# Fitting a helical minibinder to a DUF2018 protein

The surface this binder covers has two parts: a loop carrying aromatic and acidic side chains, and a helical face where hydrophobic patches lie among polar and charged groups. Both belong to our target, a DUF2018 domain-containing protein from Campylobacterota.

Target sequence: MDWFDENKSPKDKFFEIVYHANKNLVIEELEDVFKRLAALEIIAEECLGDEVDQKINEIVFTRSGDLEAVETDLYIHTMSNILTKNE

Starting binder, 73 residues: SFARRRRLLSAAYLRLLREFVREYGPRYRELRRRGAGAEELHRFLSEALREFFRSYQRARREIDRRVAREEAQ

Co-folded model of the target and the binder:
Amino acid sequence: MDWFDENKSPKDKFFEIVYHANKNLVIEELEDVFKRLAALEIIAEECLGDEVDQKINEIVFTRSGDLEAVETDLYIHTMSNILTKNE
Amino acid sequence: SFARRRRLLSAAYLRLLREFVREYGPRYRELRRRGAGAEELHRFLSEALREFFRSYQRARREIDRRVAREEAQ
Repeated sequence: MDWFDENKSPKDKFFEIVYHANKNLVIEELEDVFKRLAALEIIAEECLGDEVDQKINEIVFTRSGDLEAVETDLYIHTMSNILTKNE
Repeated sequence: SFARRRRLLSAAYLRLLREFVREYGPRYRELRRRGAGAEELHRFLSEALREFFRSYQRARREIDRRVAREEAQ
């Protein structure tokens, strides 16, 4: 793993951690991610009803720069959670 | 705003990564050059990465507080 390569993306760094990290810590973080996602889906349905999927597609296809930035933050934050879980 | 938070987080990550490489890169390369064993290299990198992500978590919390204050005003 070459963490000193500044050109390696957060996404690539994240998947190296998932591949090599303690599996229990990875599983716990995944459970937290799904719990947060489920809560967001409930909120989205309460706010948008049947339009949720349409709004998701709109973001994916017309706001890809914003989406990529949020994905990058999620990869970084998730790595942080896995590696500092007991702190 | 959402866009501002995103820009601040990205800038913080890149700044901290640059600092991490500057501080720990030469030390890691010196350990390798001295023939440090795999266990010593792994311990060094693990501690360095934990410190990097502790710094990132601090920066993220500060950014979140700053953005929240600005939006409440």

All structures and outcomes here are computed predictions, not measurements.

At the start, binder Phe20, Val21, Tyr24, Tyr28 and Leu45 gather around target Phe4, while binder Leu49 and Phe53 meet target Trp3. Binder arginines pair with target Asp73 and Glu87. Each mutant is compared with the parent sequence, the best design so far.

## Mutant 1

Do valine in place of Phe20 and lysine in place of Arg50 leave affinity intact?

Result: No, predicted affinity drops. In the parent, Phe20 rests against target Phe4, while Arg50 only grazes the target. The mutant has no reliable pose. Lost aromatic packing is a plausible cause, but the substitutions are not separated.

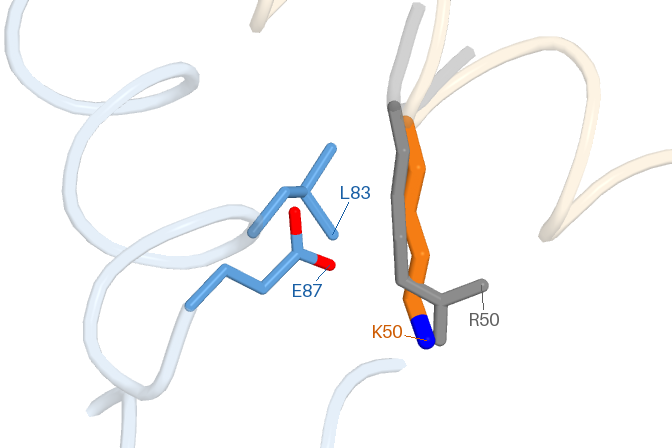
Lysine (orange) in place of Arg50 (gray), with target Leu83 and Glu87 (blue). In every panel, a dashed line is a polar contact in that particular model; some don't hold up in repeat predictions, and the text doesn't count them.

## Mutant 2

Is lysine in place of Phe20 a gain or a loss for binding?

Result: Seemingly a loss, by prediction. Again the binder cannot be placed with confidence. A charged side chain is probably a poor replacement for a ring in the hydrophobic cluster around target Phe4.

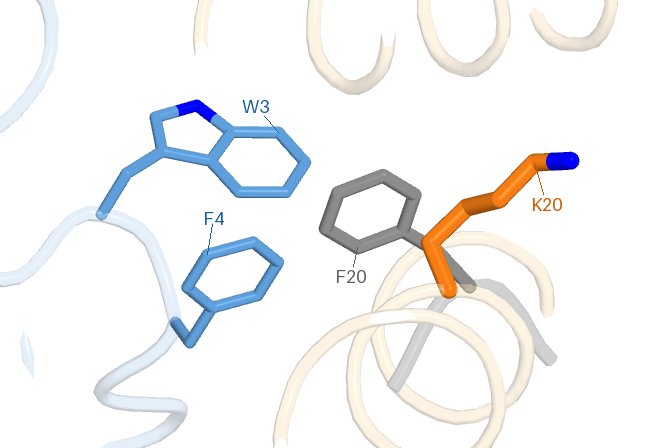
Lysine in place of Phe20, with target Trp3 and Phe4.

## Mutant 3

How does leucine in place of Phe2, with tyrosine in place of Leu17, fare against the parent sequence?

Result: It is predicted to fare about equally. On the first helix, Leu2 gives up contact with target Val70, while Tyr17 adds hydrogen bonds to target Lys13 and the backbone of Trp3 and Asp5. Gain and loss may cancel, or both may matter little.

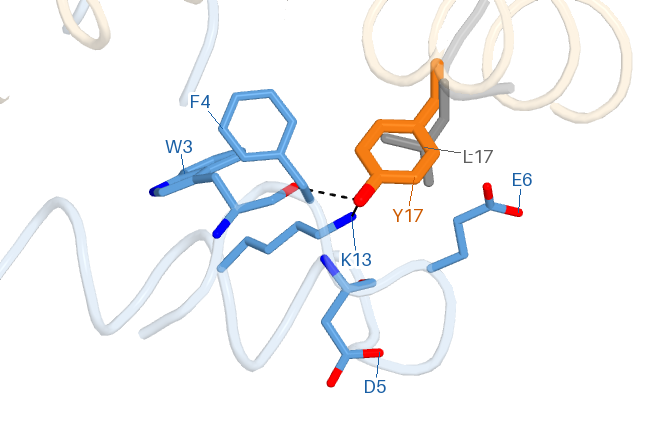
Tyrosine in place of Leu17, with target Trp3, Asp5, Glu6 and Lys13.

## Mutant 4

Should we expect tryptophan in place of Tyr56 to boost binding?

Result: No, expect no change. This second-helix position loses its hydrogen bond to target Asp73 but still lies against target Ile76, suggesting that the hydroxyl is dispensable while a ring remains.

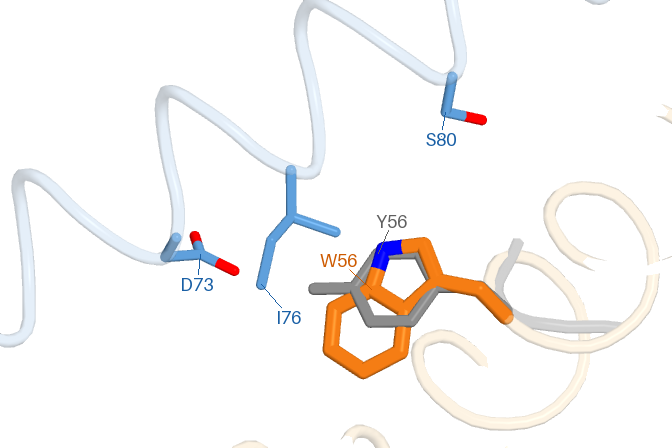
Tryptophan in place of Tyr56, with target Asp73, Ile76 and Ser80.

## Mutant 5

Does affinity survive glycine in place of Leu49 and methionine in place of Arg54?

Result: No, computed affinity falls, and no dependable pose emerges. Glycine removes the side chain that meets target Trp3 and may loosen the second helix. Methionine cannot keep the salt bridge to target Glu87. Either could contribute.

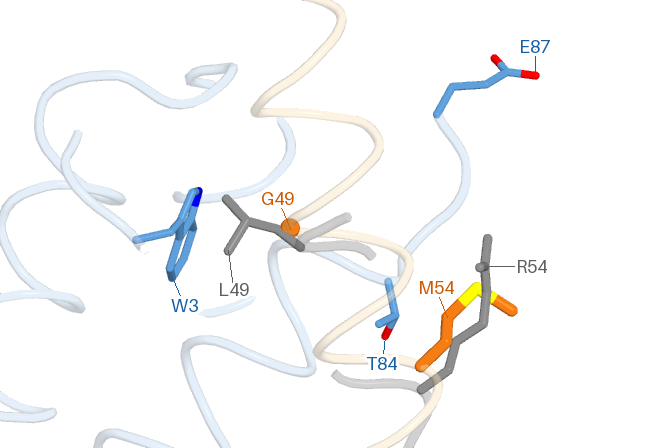
Glycine in place of Leu49 and methionine in place of Arg54, with target Trp3, Thr84 and Glu87.

## Mutant 6

Take phenylalanine in place of both Leu17 and Leu49, plus arginine in place of Gln57: gain or loss?

Result: Seemingly a loss in predicted binding. The parent's leucines touch target Glu6 and Trp3, and Gln57 hydrogen-bonds to target Ser80 and Thr84. Larger rings might crowd the target's loop, but the mutant's placement is too uncertain to tell.

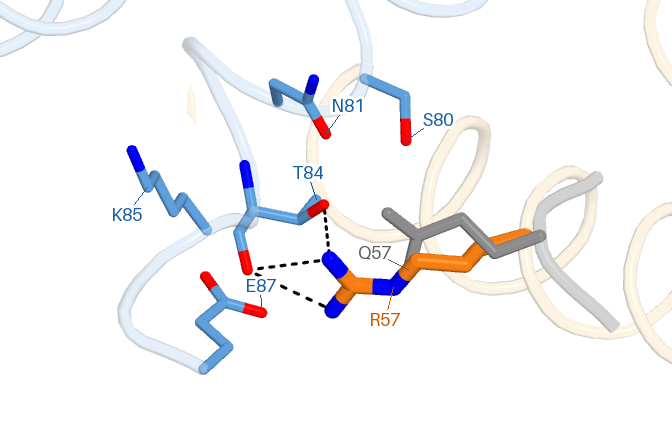
Arginine in place of Gln57, with target Ser80, Asn81 and Thr84.

## Mutant 7

How does arginine in place of Gln57 fare on its own?

Result: It fares better in the prediction and joins the parent sequence. The contacts do not explain why: the hydrogen bonds to target Ser80 and Thr84 vanish, and Arg57 only brushes target Thr84 and Lys85. The previous loss therefore probably involves one or both phenylalanines.

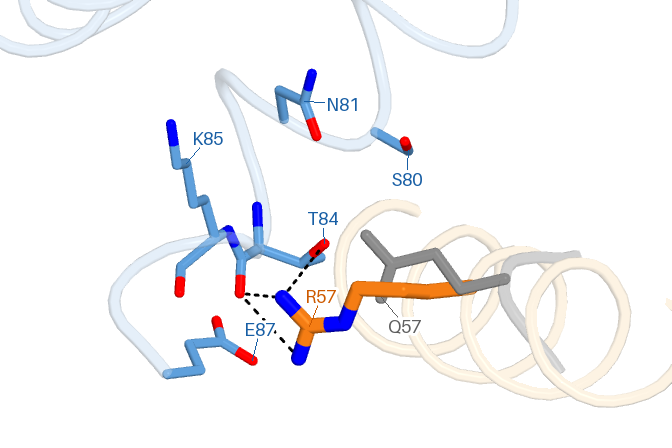
Arginine in place of Gln57, with target Ser80, Thr84 and Lys85.

## Mutant 8

Should we expect a boost from isoleucine in place of Tyr24 and glutamine in place of Ser55?

Result: Yes, a boost is predicted, and both are carried forward. Ile24 contacts target Phe4, as the tyrosine does, while position 55 has no lasting target contact in either form. Isoleucine may fit the cluster better, or glutamine may steady the second helix; we cannot assign the credit.

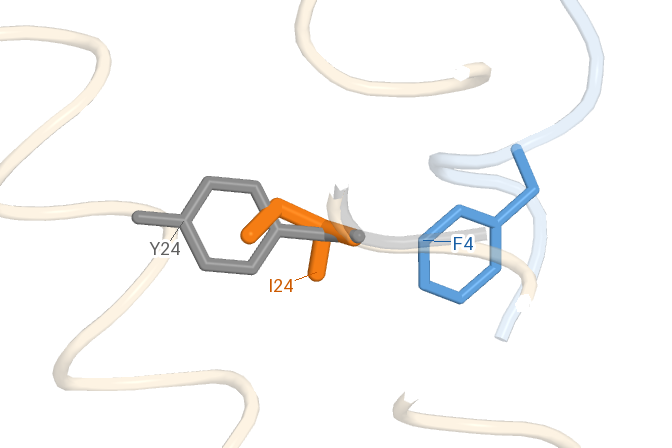
Isoleucine in place of Tyr24, with target Phe4.

## Mutant 9

Does asparagine in place of Ser10 leave affinity intact?

Result: Yes, predicted affinity is intact. Neither small polar side chain engages the target consistently from this first-helix position, and the parent sequence keeps serine.

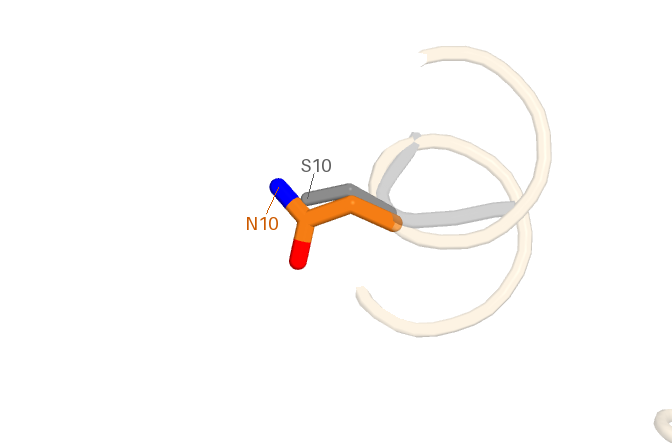
Asparagine in place of Ser10, with no target residue near enough to draw.

## Mutant 10

Would you call asparagine in place of Leu49 a gain or a loss?

Result: Seemingly a large loss in modelled binding. Asn49 still touches target Trp3, while binder Arg57 loses its packing against target Ser80. Touching is apparently not enough: a polar amide is costly to strip of water and probably covers the indole less well than leucine.

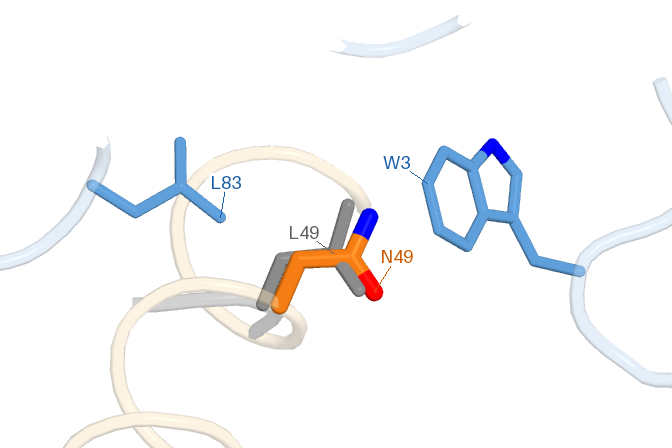
Asparagine in place of Leu49, with target Trp3 and Leu83.

## Mutant 11

How does the binder fare with phenylalanine in place of Val21 and tryptophan in place of Tyr56?

Result: It is predicted to fare far worse, with no trustworthy pose. In the parent, Val21 sits against target Phe4 and Glu6, and Tyr56 against target Ile76. Since Trp56 is tolerated in an earlier parent, crowding by Phe21 is the likelier cause, though it is not tested alone.

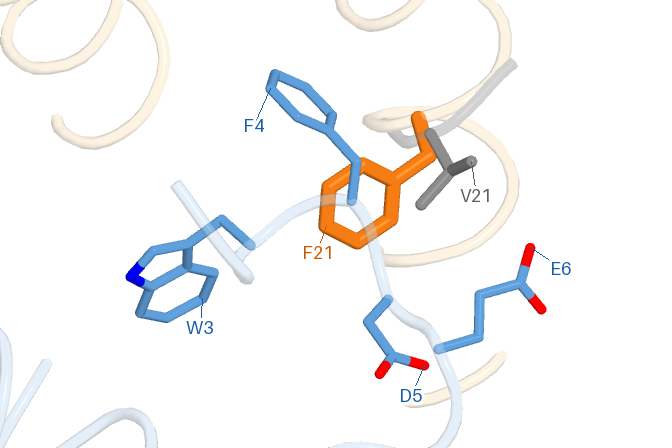
Phenylalanine in place of Val21, laid onto the earlier design's pose, with target Phe4 and Glu6.

## Mutant 12

Should histidine in place of Leu17, valine in place of Leu49 and tyrosine in place of Arg60 boost binding?

Result: No, expect a steep decline. His17 gains hydrogen bonds to target Lys13 and the Trp3 backbone, and the shorter Val49 still reaches target Trp3. Tyr60 stays against target His77 but loses both the hydrogen bond to it and the salt bridge to target Asp73. Those losses, or thinner packing at position 49, may outweigh the new bonds.

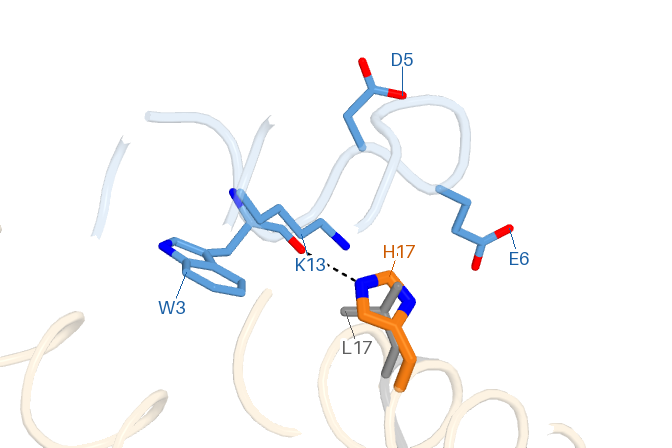
Histidine in place of Leu17, with target Trp3, Glu6 and Lys13.

## Mutant 13

Is affinity preserved with methionine in place of Leu45 and leucine in place of Arg57?

Result: Yes, computed affinity holds, and the parent sequence stands. Met45 maintains hydrophobic contact with target Phe4. Leu57 lacks the hydrogen bond to target Asn81 that arginine makes in this parent, but lies against target Ser80 and Thr84, perhaps an even trade.

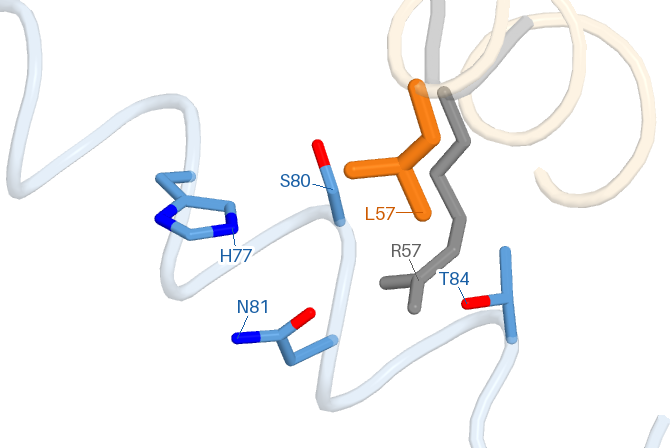
Leucine in place of Arg57, with target Ser80, Asn81 and Thr84.

## Mutant 14

Consider phenylalanine in place of Arg6, glutamate in place of Leu17 and methionine in place of Leu45: gain or loss?

Result: Seemingly neither; the prediction is a wash, and none is kept. Phe6 extends contact from target Ala69 to Val70 and Asp73, and Met45 stays on target Phe4. Glu17 forms a salt bridge with target Lys13 but sits near target Glu6, so repulsion may offset attraction.

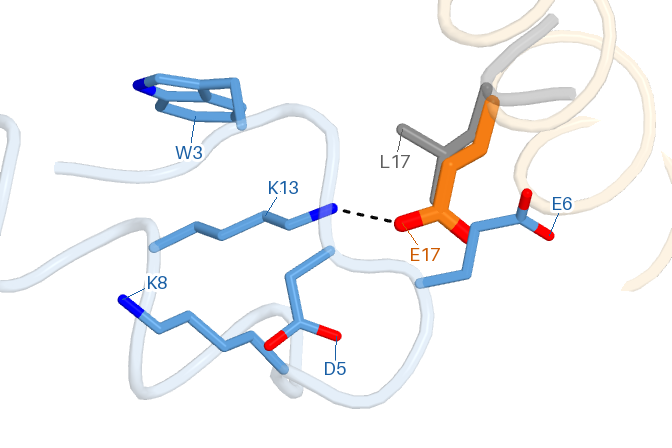
Glutamate in place of Leu17, with target Glu6 and Lys13.

## Mutant 15

How do lysine in place of Arg6, methionine in place of Leu9 and asparagine in place of Arg54 fare together?

Result: They fare better by prediction, and all enter the parent sequence. Lys6 trades contact with target Ala69 for Val70 and a salt bridge to Asp73, while binder Arg7 gains one to target Asp66. Position 9 still only skims the target, and Asn54 forfeits the salt bridge to target Glu87. Better charge pairing along the first helix may outweigh this and other lost contacts, though no substitution is isolated.

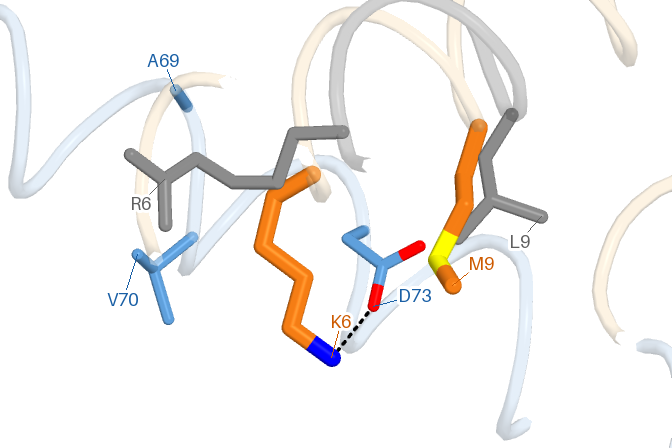
Lysine in place of Arg6 and methionine in place of Leu9, with target Ala69, Val70 and Asp73.

## Mutant 16

Should we expect asparagine in place of Ser10 and tyrosine in place of Leu17 to strengthen binding?

Result: Yes, a boost is predicted, and both are kept. Each replaces a residue with only glancing contacts. Asn10 hydrogen-bonds to the backbone of target Ala69 and Asp73; Tyr17 does likewise at target Trp3 and Asp5, with its ring against Glu6 and Lys13. Both appear earlier in neutral mutants, so their value seems to depend on the surrounding sequence.

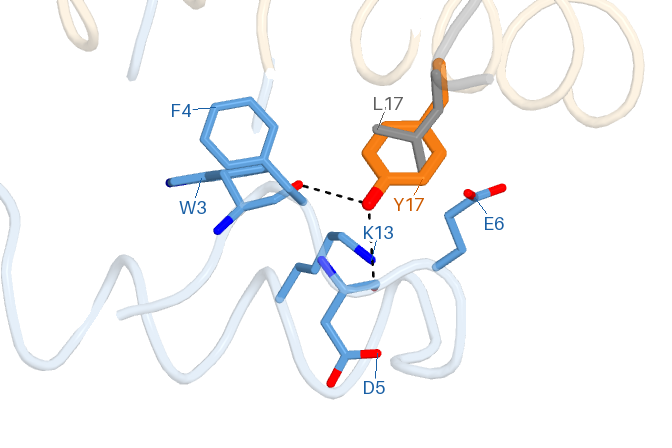
Tyrosine in place of Leu17, with target Trp3, Asp5, Glu6 and Lys13.

## Mutant 17

Do leucine in place of Asn10 and glutamine in place of Asn54 leave affinity intact?

Result: No, predicted affinity drops sharply. Leucine's side chain cannot make asparagine's hydrogen bonds to the target backbone, and binder Arg7 loses its hold on target Gly65 and Ala69. Gln54 gains a hydrogen bond to target Glu87, so position 10 is the likelier source of the loss.

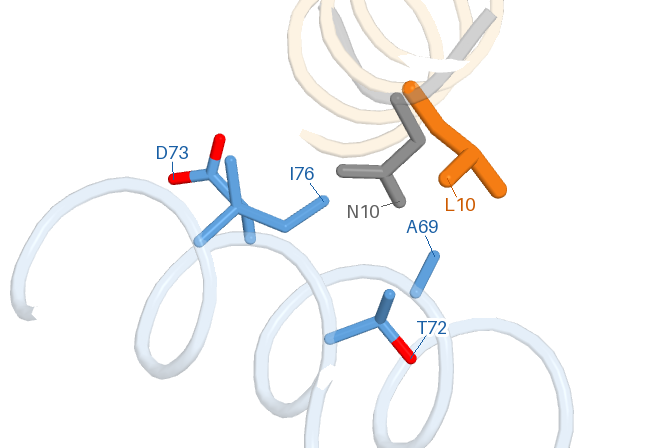
Leucine in place of Asn10, with target Ala69, Thr72, Asp73 and Ile76.

## What the target asks of a binder

The best design is mutant 16, predicted to bind far better than the start.

Final sequence: SFARRKRLMNAAYLRLYREFVREIGPRYRELRRRGAGAEELHRFLSEALREFFNQYRRARREIDRRVAREEAQ

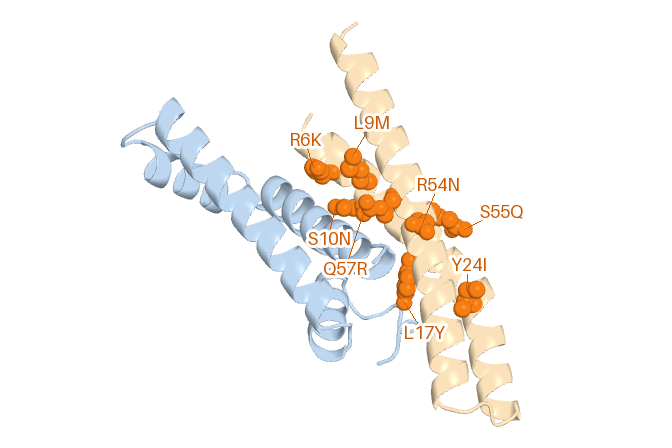
The final complex, with the target pale blue, the binder pale orange and side chains that differ from the start as orange spheres.

Around target Trp3 and Phe4, the predictions favor a hydrophobic cradle, supplied by binder Phe20, Ile24, Tyr28, Leu45, Leu49 and Phe53. Beside it, binder Tyr17 offers both a ring for packing and a hydroxyl for the loop's backbone.

Along the target's helical face, they favor positive side chains at binder positions 6, 7 and 60, facing target Asp66 and Asp73, and an amide at position 10 that can reach the backbone. Binder position 56 accepts either ring tried against target Ile76. At position 57, arginine improves on glutamine, and leucine appears tolerable.

The predictions argue against lysine at binder position 20 and asparagine at 49. More tentatively, because these changes come with others, they also discourage resizing Leu49, enlarging Val21, removing the charge of Arg60 and making position 10 hydrophobic.